User: The target is an archaeal nucleotidyl transferase domain-containing protein.

Target sequence: MITMLAVVLAGGKGLRMLPLTKDRPKAMVKLRGKPLLEWVLLELKKAGIRKVIIVVGYKKEKIIEHFGKRFKGLSIEYVVQKKPLGTGHALAQAKKTVEKLSAKQFIVCYADVIANHKDVVKLINARWQYAMGLRYEAEPERFGVVCVKNRRVISLTEKPKKVKEPALVNAGVYKLRKEIFEILEKLRPSKRNELELTDALKKLIRKGKLGYVIMENVLDIGTIADLERAMQQC

Starting minibinder: NIYSLSNNMIGWTKEEKKKYYATALKQSTIALVVLLEWLEEATSSADKEEDLRNIKDMLDDMKDDYKRYKKLF

Structure prediction before any mutation:
């Protein structure tokens, strides 16, 4: 039985978590005694994943030293994103490693978005070859708002000005085929000279190729305010 | 159950939202101080441009958070 590969994007500085991130990447900030990335990896393992590529960058040594090449039954490969050129650029760094592992499909997620393993399984088992996780949000203007029709994604709008609340937003977990790398290679950079993964997803949307699953349990730790609330609700 | 920690704000009280945004504004002020220190220490024009961009992004986030905070009064 071939298990699903996961690619975890863990290269960010986590500027919204300063000063906690002065000496560590956001992936290594602790929630209830455990690094955010560790929570993510444990849910991926519970979902049946056994091989993980971690794309690292800022303060990468902290990640590599903590997890190593094998972590609690996961086999880990590291890929370095040398410059912070966006999420599409981060994923593109994994291309050669995905090819080495002969993976045709894989899960992509972020080191600071903890999706419950049951929701990850929904995504793995989705009928669509490309699928994104969605979640409900009461303040959707802060996020990528998604509209759906006939079990497919029909639009993705980053930080729209007017949205009926609550709305479905991008949860930041995806199932992608290896052909995504061809799309990434053809993307035009943003004005900030960054390649955004969501721009690649918009190309799939235009072709009618992107499905979705509704994720019921996702914890998105974007700021210290998110972290403080998460620590106080015990 | 860490998932009871969701920050999607569905079902939050006004007081919970006030606390969240007050915390966000205070912490963004601290982050700005660090970003200004990094800008002072930067030695290349590329690093300075990145630091300035990050400062602007932080200020934009604070402006959005303030707008949402203010509505709760």
């Amino acid at each position: 039985m071939i298990t699903m590969l996961a690619v975890v994007l863990a290269g960010g500085k986590g500027l919204r978590m300063l000063p906690l991130t002065k000496d560590r990447p956001k992936a290594m900030v602790k929630l209830r005694g455990k690094p955010l990335l560790e929570w993510v990896l444990l849910e991926l393992k519970k979902a049946g994943i056994r091989k993980v590529i971690i794309v690292v960058g800022y303060k990468k040594e902290k990640i590599i030293e903590h997890f190593g090449k094998r972590f609690k039954g996961l086999s880990i490969e590291y890929v370095v994103q040398k410059k912070p050129l966006g999420t599409g650029h981060a994923l593109a760094q994994a291309k050669k490693t995905v090819e080495k592992l002969s993976a045709k499909q894989f899960i992509v997620c972020y080191a600071d978005v903890i999706a419950n393993h049951k929701d990850v399984v929904k995504l793995i088992n989705a009928r669509w070859q490309y699928a994104m996780g969605l979640r409900y949000e009461a303040e959707p203007e802060r996020f990528g708002v998604v509209c759906v029709k006939n079990r497919r994604v029909i639009s993705l709008t980053e930080k729209p000005k007017k949205v009926k609340e609550p709305a479905l937003v991008n949860a930041g977990v995806y199932k992608l085929r290896k052909e995504i790398f061809e799309i990434l290679e053809k993307l035009r950079p943003s004005k900030r000279n960054e390649l955004e993964l969501t721009d690649a997803l918009k190309k799939l949307i235009r072709k009618g190729k992107l499905g979705y699953v509704i994720m019921e349990n996702v914890l998105d730790i974007g700021t210290i305010a998110d972290l403080e609330r998460a620590m106080q609700q015990c | 159950n860490i998932y009871s920690l969701s920050n999607n704000m569905i079902g939050w009280t006004k007081e919970e939202k006030k606390k969240y945004y007050a915390t966000a504004l205070k912490q963004s002020t601290i982050a700005l101080v660090v970003l200004l220190e990094w800008l002072e220490e930067a030695t290349s024009s590329a690093d300075k441009e990145e630091d300035l961009r990050n400062i602007k992004d932080m200020l934009d986030d604070m402006k959005d958070d303030y707008k949402r905070y203010k509505k709760l009064f």

Expert: All structures and binding outcomes here are computed predictions, untested by experiment.

User: In the binder, do A to Y at position 31, V to L at 34 and E to A at 50 reduce predicted binding?

Expert: Yes, sharply. A31 and V34 pack against target L18, and E50 pairs with target K13. The variant has no reliable pose, so crowding around L18 is only a guess.

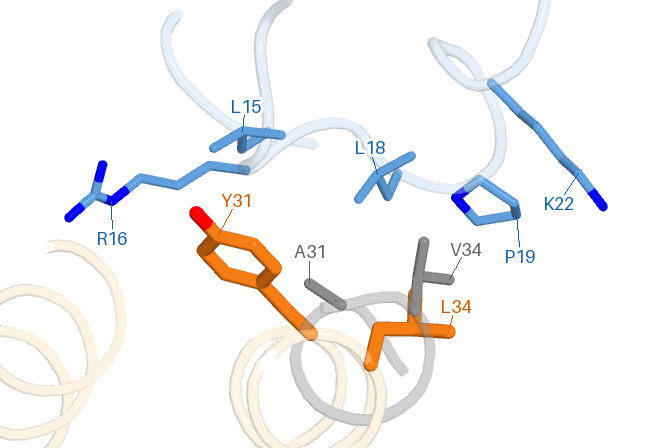
Substitutions at 31 and 34 near target L18 and K22, with old side chains gray, new ones orange and target residues blue. These views use one predicted model apiece and draw its polar contacts as dashes; only those that persist from model to model count as bonds in the text.

User: Do L to K at 5, Y to H at 20 and V to A at 34 cost us predicted binding?

Expert: Yes, binding is expected to drop. K5 leaves leucine's site by target L219 and A230, and A34 no longer reaches target K22. The shorter H20 loses tyrosine's hydrogen bonds to target R142 and D226, a plausible cause.

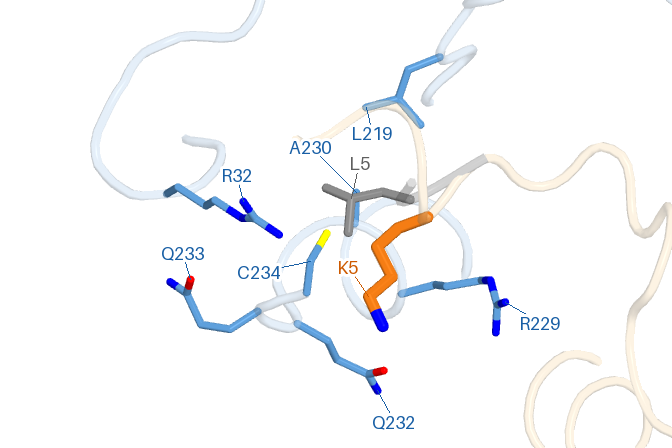
L to K at 5, with target L219, R229, A230 and Q232.

User: Should I expect A to S at 31, L to F at 35 and E to D at 37 to leave binding intact, or change it?

Expert: Expect a change for the worse, with no dependable pose. E37 only grazes the target, but A31 and L35 cover target L18, which may suit neither polar serine nor bulky phenylalanine.

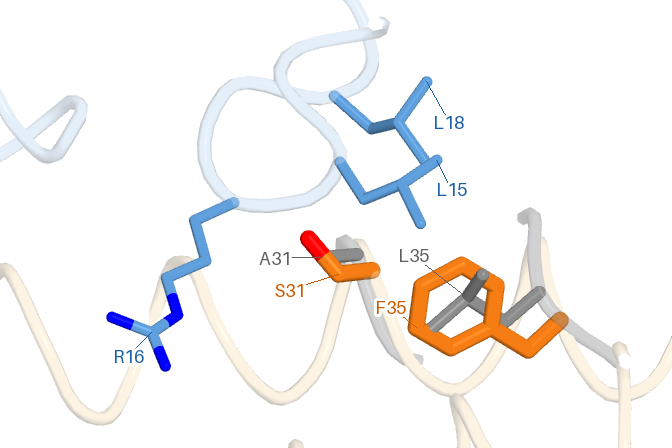
Substitutions at 31 and 35, with target L15, R16 and L18.

User: Relative to the template, our best design so far, would A to K at 24, Q to E at 27 and E to L at 50 raise or lower predicted binding?

Expert: Neither, most likely. K24 gains packing on target T223 and A225, but sits near a like charge, target R142, as E27 does near target E228. L50 trades its salt bridge for packing on target P84, and binder R53 pairs with target E194. Gains and penalties may cancel.

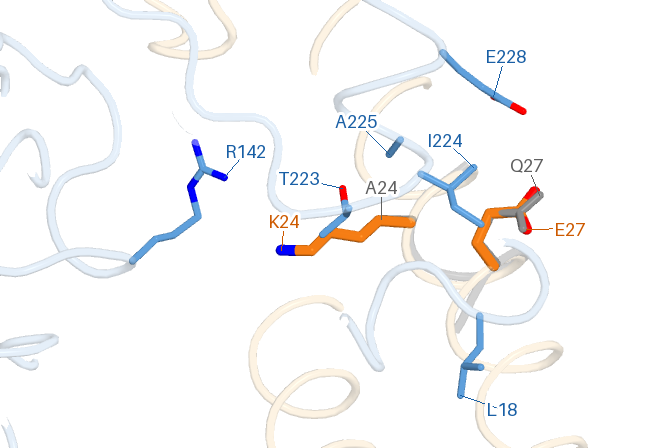
Substitutions at 24 and 27, with target R142, A225 and E228.

User: Do W to Y at 12, E to W at 16 and K to T at 19 reduce predicted binding?

Expert: Yes, they reduce it, and the pose becomes uncertain. In the template, W12 lies against target R229 while E16 pairs with its charge. Disturbing both probably matters more than replacing the peripheral K19.

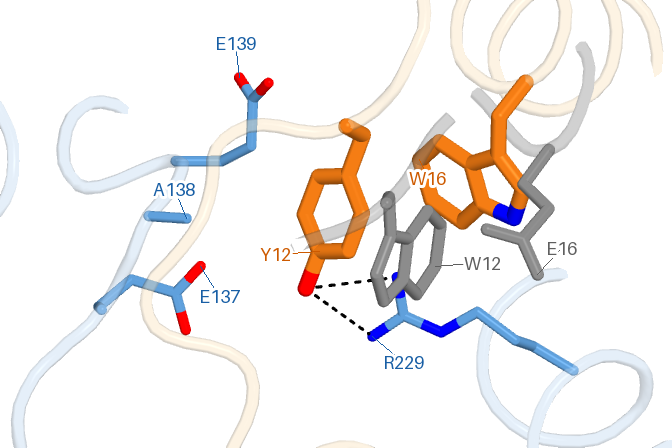
Substitutions at 12 and 16, with target E139 and R229.

User: Do Q to Y at 27 and M to I at 58 cost any predicted binding?

Expert: No, the model shows a gain, and this becomes the template. Y27 keeps the packing on target I224, and its hydroxyl reaches target E228 for a hydrogen bond. Since I58 loosens contact with target R16 and binder W38 leaves target L15, tyrosine is the likelier contributor.

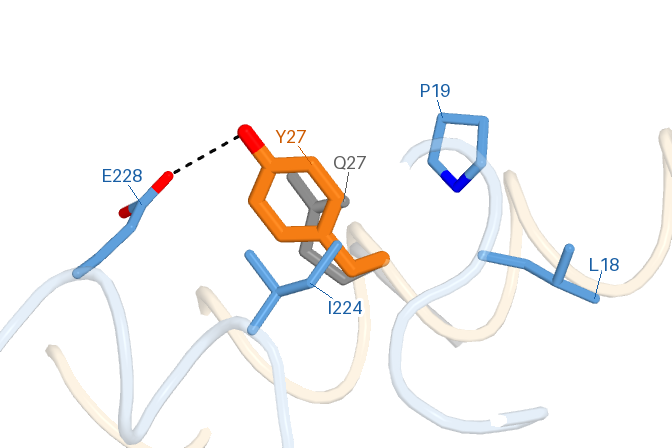
Q to Y at 27, with target I224 and E228.

User: Should I expect Y to E at 3 and A to Y at 31 to preserve binding or change it?

Expert: Change it, for the worse, by prediction. E3 pairs with target K46, but gives up the ring's broad packing, including target I114 and V218, and approaches the acidic target E43. Y31 fits against target L15, R16 and L18, although binder I30 and Y20 lose contacts.

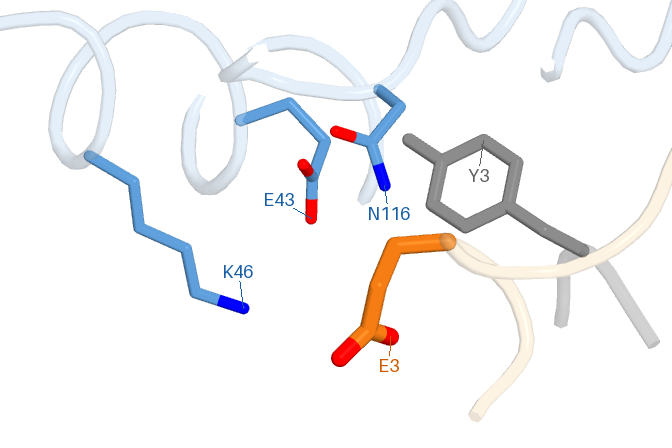
Y to E at 3, with target E43, K46 and N116, and the old binder overlaid on the new pose.

User: Would I to T at 10 and E to R at 50 raise or lower predicted binding?

Expert: Lower it, most likely. The smaller, polar T10 gives up isoleucine's packing along target Y136 to A138, and binder Y21 loses packing on target E139. R50 cannot pair with target K13, though round 4 tolerates losing that bridge.

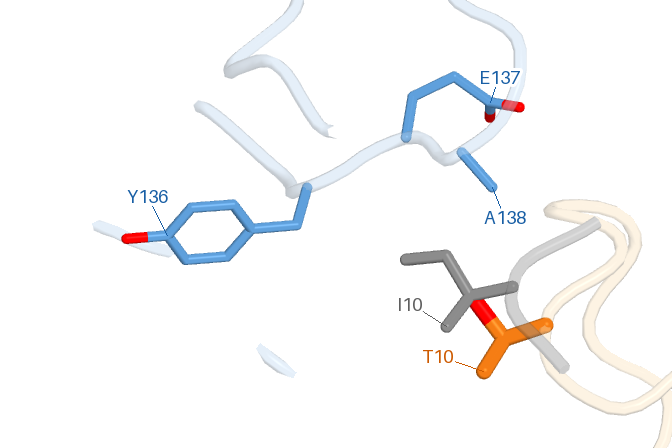
I to T at 10, with target Y136, E137 and A138.

User: Do N to F at 7, L to P at 35 and R to E at 68 reduce predicted binding?

Expert: Yes, severely, leaving no trustworthy pose. Any could contribute: phenylalanine cannot copy N7's hydrogen bonds to target D220 and D226, proline may distort the first helix, and E68 would repel target E139, the arginine's partner.

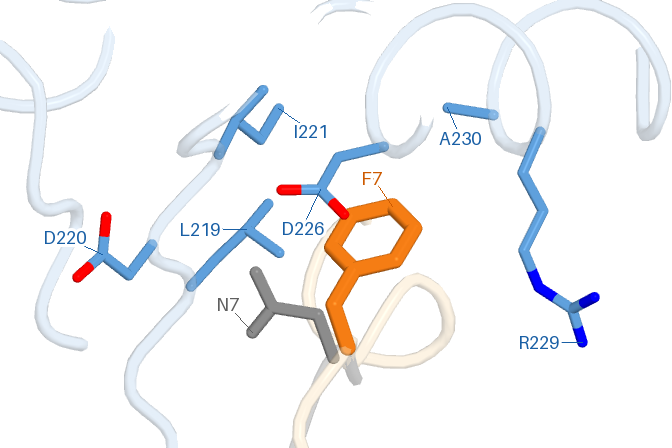
N to F at 7, with target D220 and D226.

User: Do Y to E at 20, Y to I at 27 and D to M at 61 cost us predicted binding?

Expert: Yes, a great deal, and the binder cannot be placed with confidence. They remove the tyrosines that bond to target R142, D226 and E228, and the aspartate paired with target R16. E20 may also repel target D226.

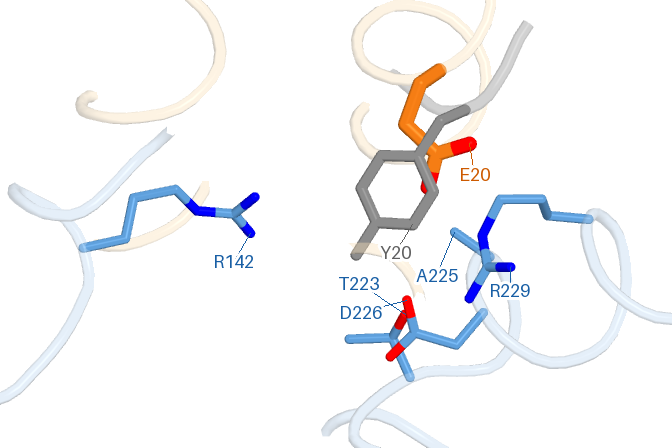
Y to E at 20, with target R142, A225 and D226.

User: Should I expect Y to L at 21 and I to A at 30 to leave binding intact?

Expert: No, expect it to weaken. A30 still meets target P19, but L21 loses tyrosine's packing and hydrogen bond with target E139, and binder Y20 lets go of target R142. New contacts, including a salt bridge from binder E37 to target K22, apparently fail to compensate.

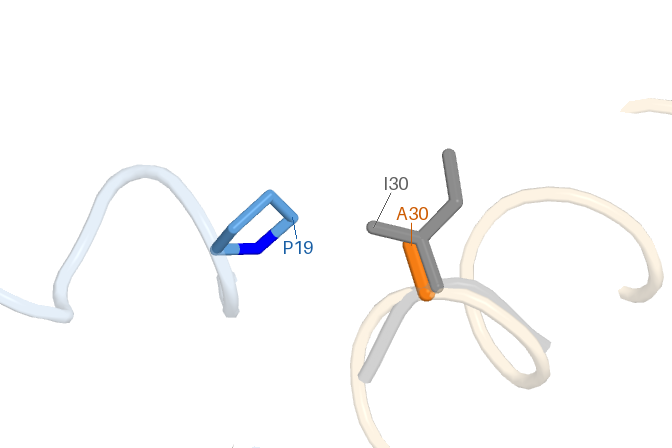
I to A at 30, with target P19.

User: Would S to A at 4, L to G at 5 and E to Q at 50 raise or lower predicted binding?

Expert: Raise it, most likely, so they join the template. None of the new residues makes substantial contact, but binder Y3 gains a hydrogen bond to target E43, N7 packs on target D226, and W38 on target K13. Glycine's flexibility may help the loop settle.

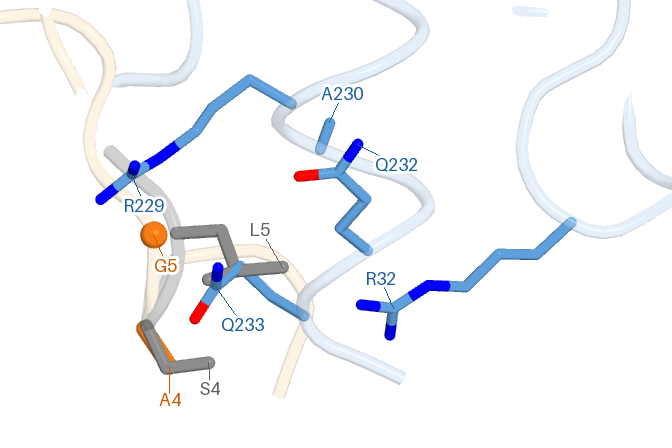
Substitutions at 4 and 5, with target R229, Q232 and Q233.

User: Do A to K at 46, D to E at 51 and Y to F at 66 reduce predicted binding?

Expert: No, they increase it and are carried forward. The contacts don't explain why: K46 nears a like charge, target K83, E51 only brushes target K13, and F66 stays off the interface.

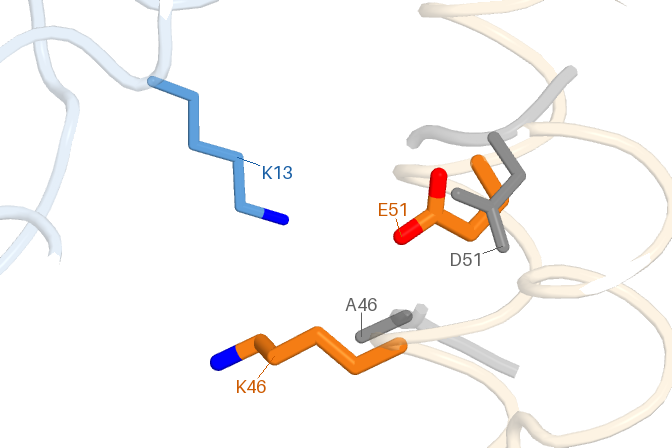
Substitutions at 46 and 51, with target K13.

User: Do K to N at 19, T to V at 23 and D to N at 57 cost any predicted binding?

Expert: No cost; modelled binding holds, and the template stays. N19 remains peripheral, and V23 packs on target A225 like the similarly shaped threonine. N57 loses the salt bridge to target R192, which therefore looks dispensable.

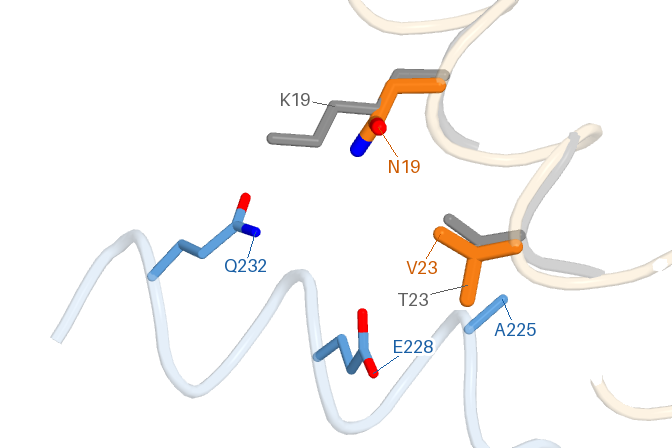
Substitutions at 19 and 23, with target A225 and Q232.

User: Should I expect I to M at 2 and N to Y at 7 to preserve binding or change it?

Expert: The predicted change is for the worse. M2 keeps isoleucine's partners. Y7 packs on target L219 and R229 but forfeits hydrogen bonds to target R142 and D226, while binder Y3 loses its bond to target E43. This suggests a compact polar residue suits position 7.

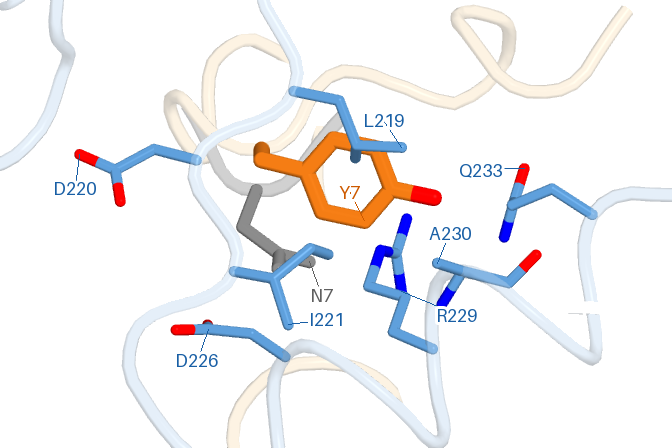
N to Y at 7, with target L219, D226 and R229.

User: Would I to V at 2 and E to Y at 16 raise or lower predicted binding?

Expert: Probably lower it. The shorter V2 exchanges target I114 for target L31. Y16 loses the salt bridge to target R229 and finds no replacement, echoing round 5's aromatic substitution there.

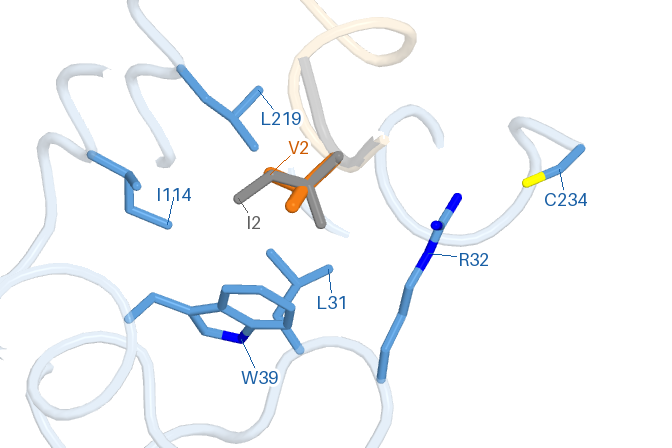
I to V at 2, with target L31, W39, I114 and L219.

User: Do Y to Q at 3, N to R at 8 and M to H at 9 reduce predicted binding?

Expert: Yes, they reduce it. Q3 loses the ring's packing and hydrogen bonds. R8 moves to target Q233, abandoning the backbone pairing with target A138, where H9 now packs. Binder N7 and I10 also lose contacts, suggesting the whole loop shifts.

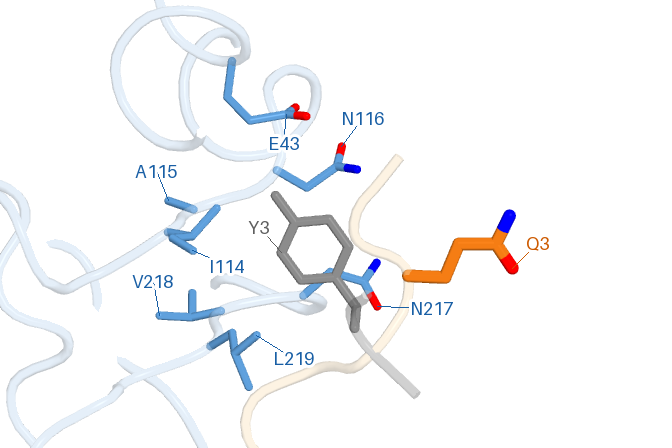
Y to Q at 3, with target E43, I114, N116 and V218.

User: Which design is best overall, and what does this target want?

Expert: The round 13 design, combining the substitutions from rounds 6, 12 and 13, has a confident modelled interface and far better predicted binding than the start.

Final sequence: NIYAGSNNMIGWTKEEKKKYYATALKYSTIALVVLLEWLEEATSSKDKEQELRNIKDILDDMKDDFKRYKKLF

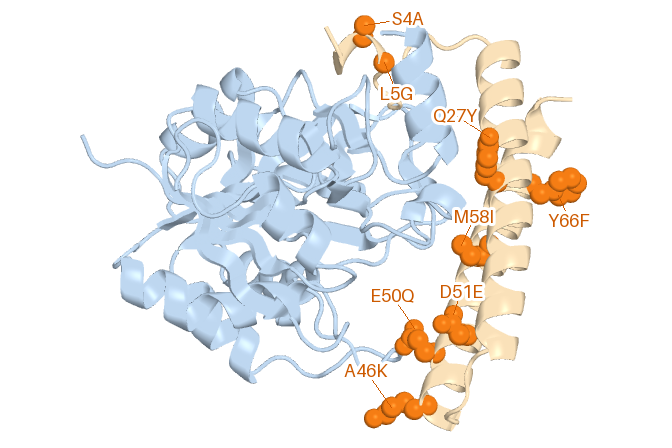
The final complex, with the target pale blue, the binder pale orange and side chains changed from the start as orange spheres.

Substitutions come in groups, so individual roles are inferred. In the binder's opening loop, the predictions favor hydrophobic I2 against target W39 and I114, aromatic Y3 by target E43 and V218, small residues at 4 and 5, polar N7 at target D226, and hydrophobic I10 against target Y136.

They also favor W12 and acidic E16 at target R229, and tyrosines that both pack and hydrogen-bond: Y20 at target R142 and D226, Y21 at target E139, and Y27 at target I224 and E228. Aliphatic residues at 30, 31, 34 and 35 cover target L18 and P19. Salt bridges from binder positions 50 and 57 appear optional.

The predictions argue against replacing those tyrosines, putting aromatics at 7 or 16, or introducing proline at 35.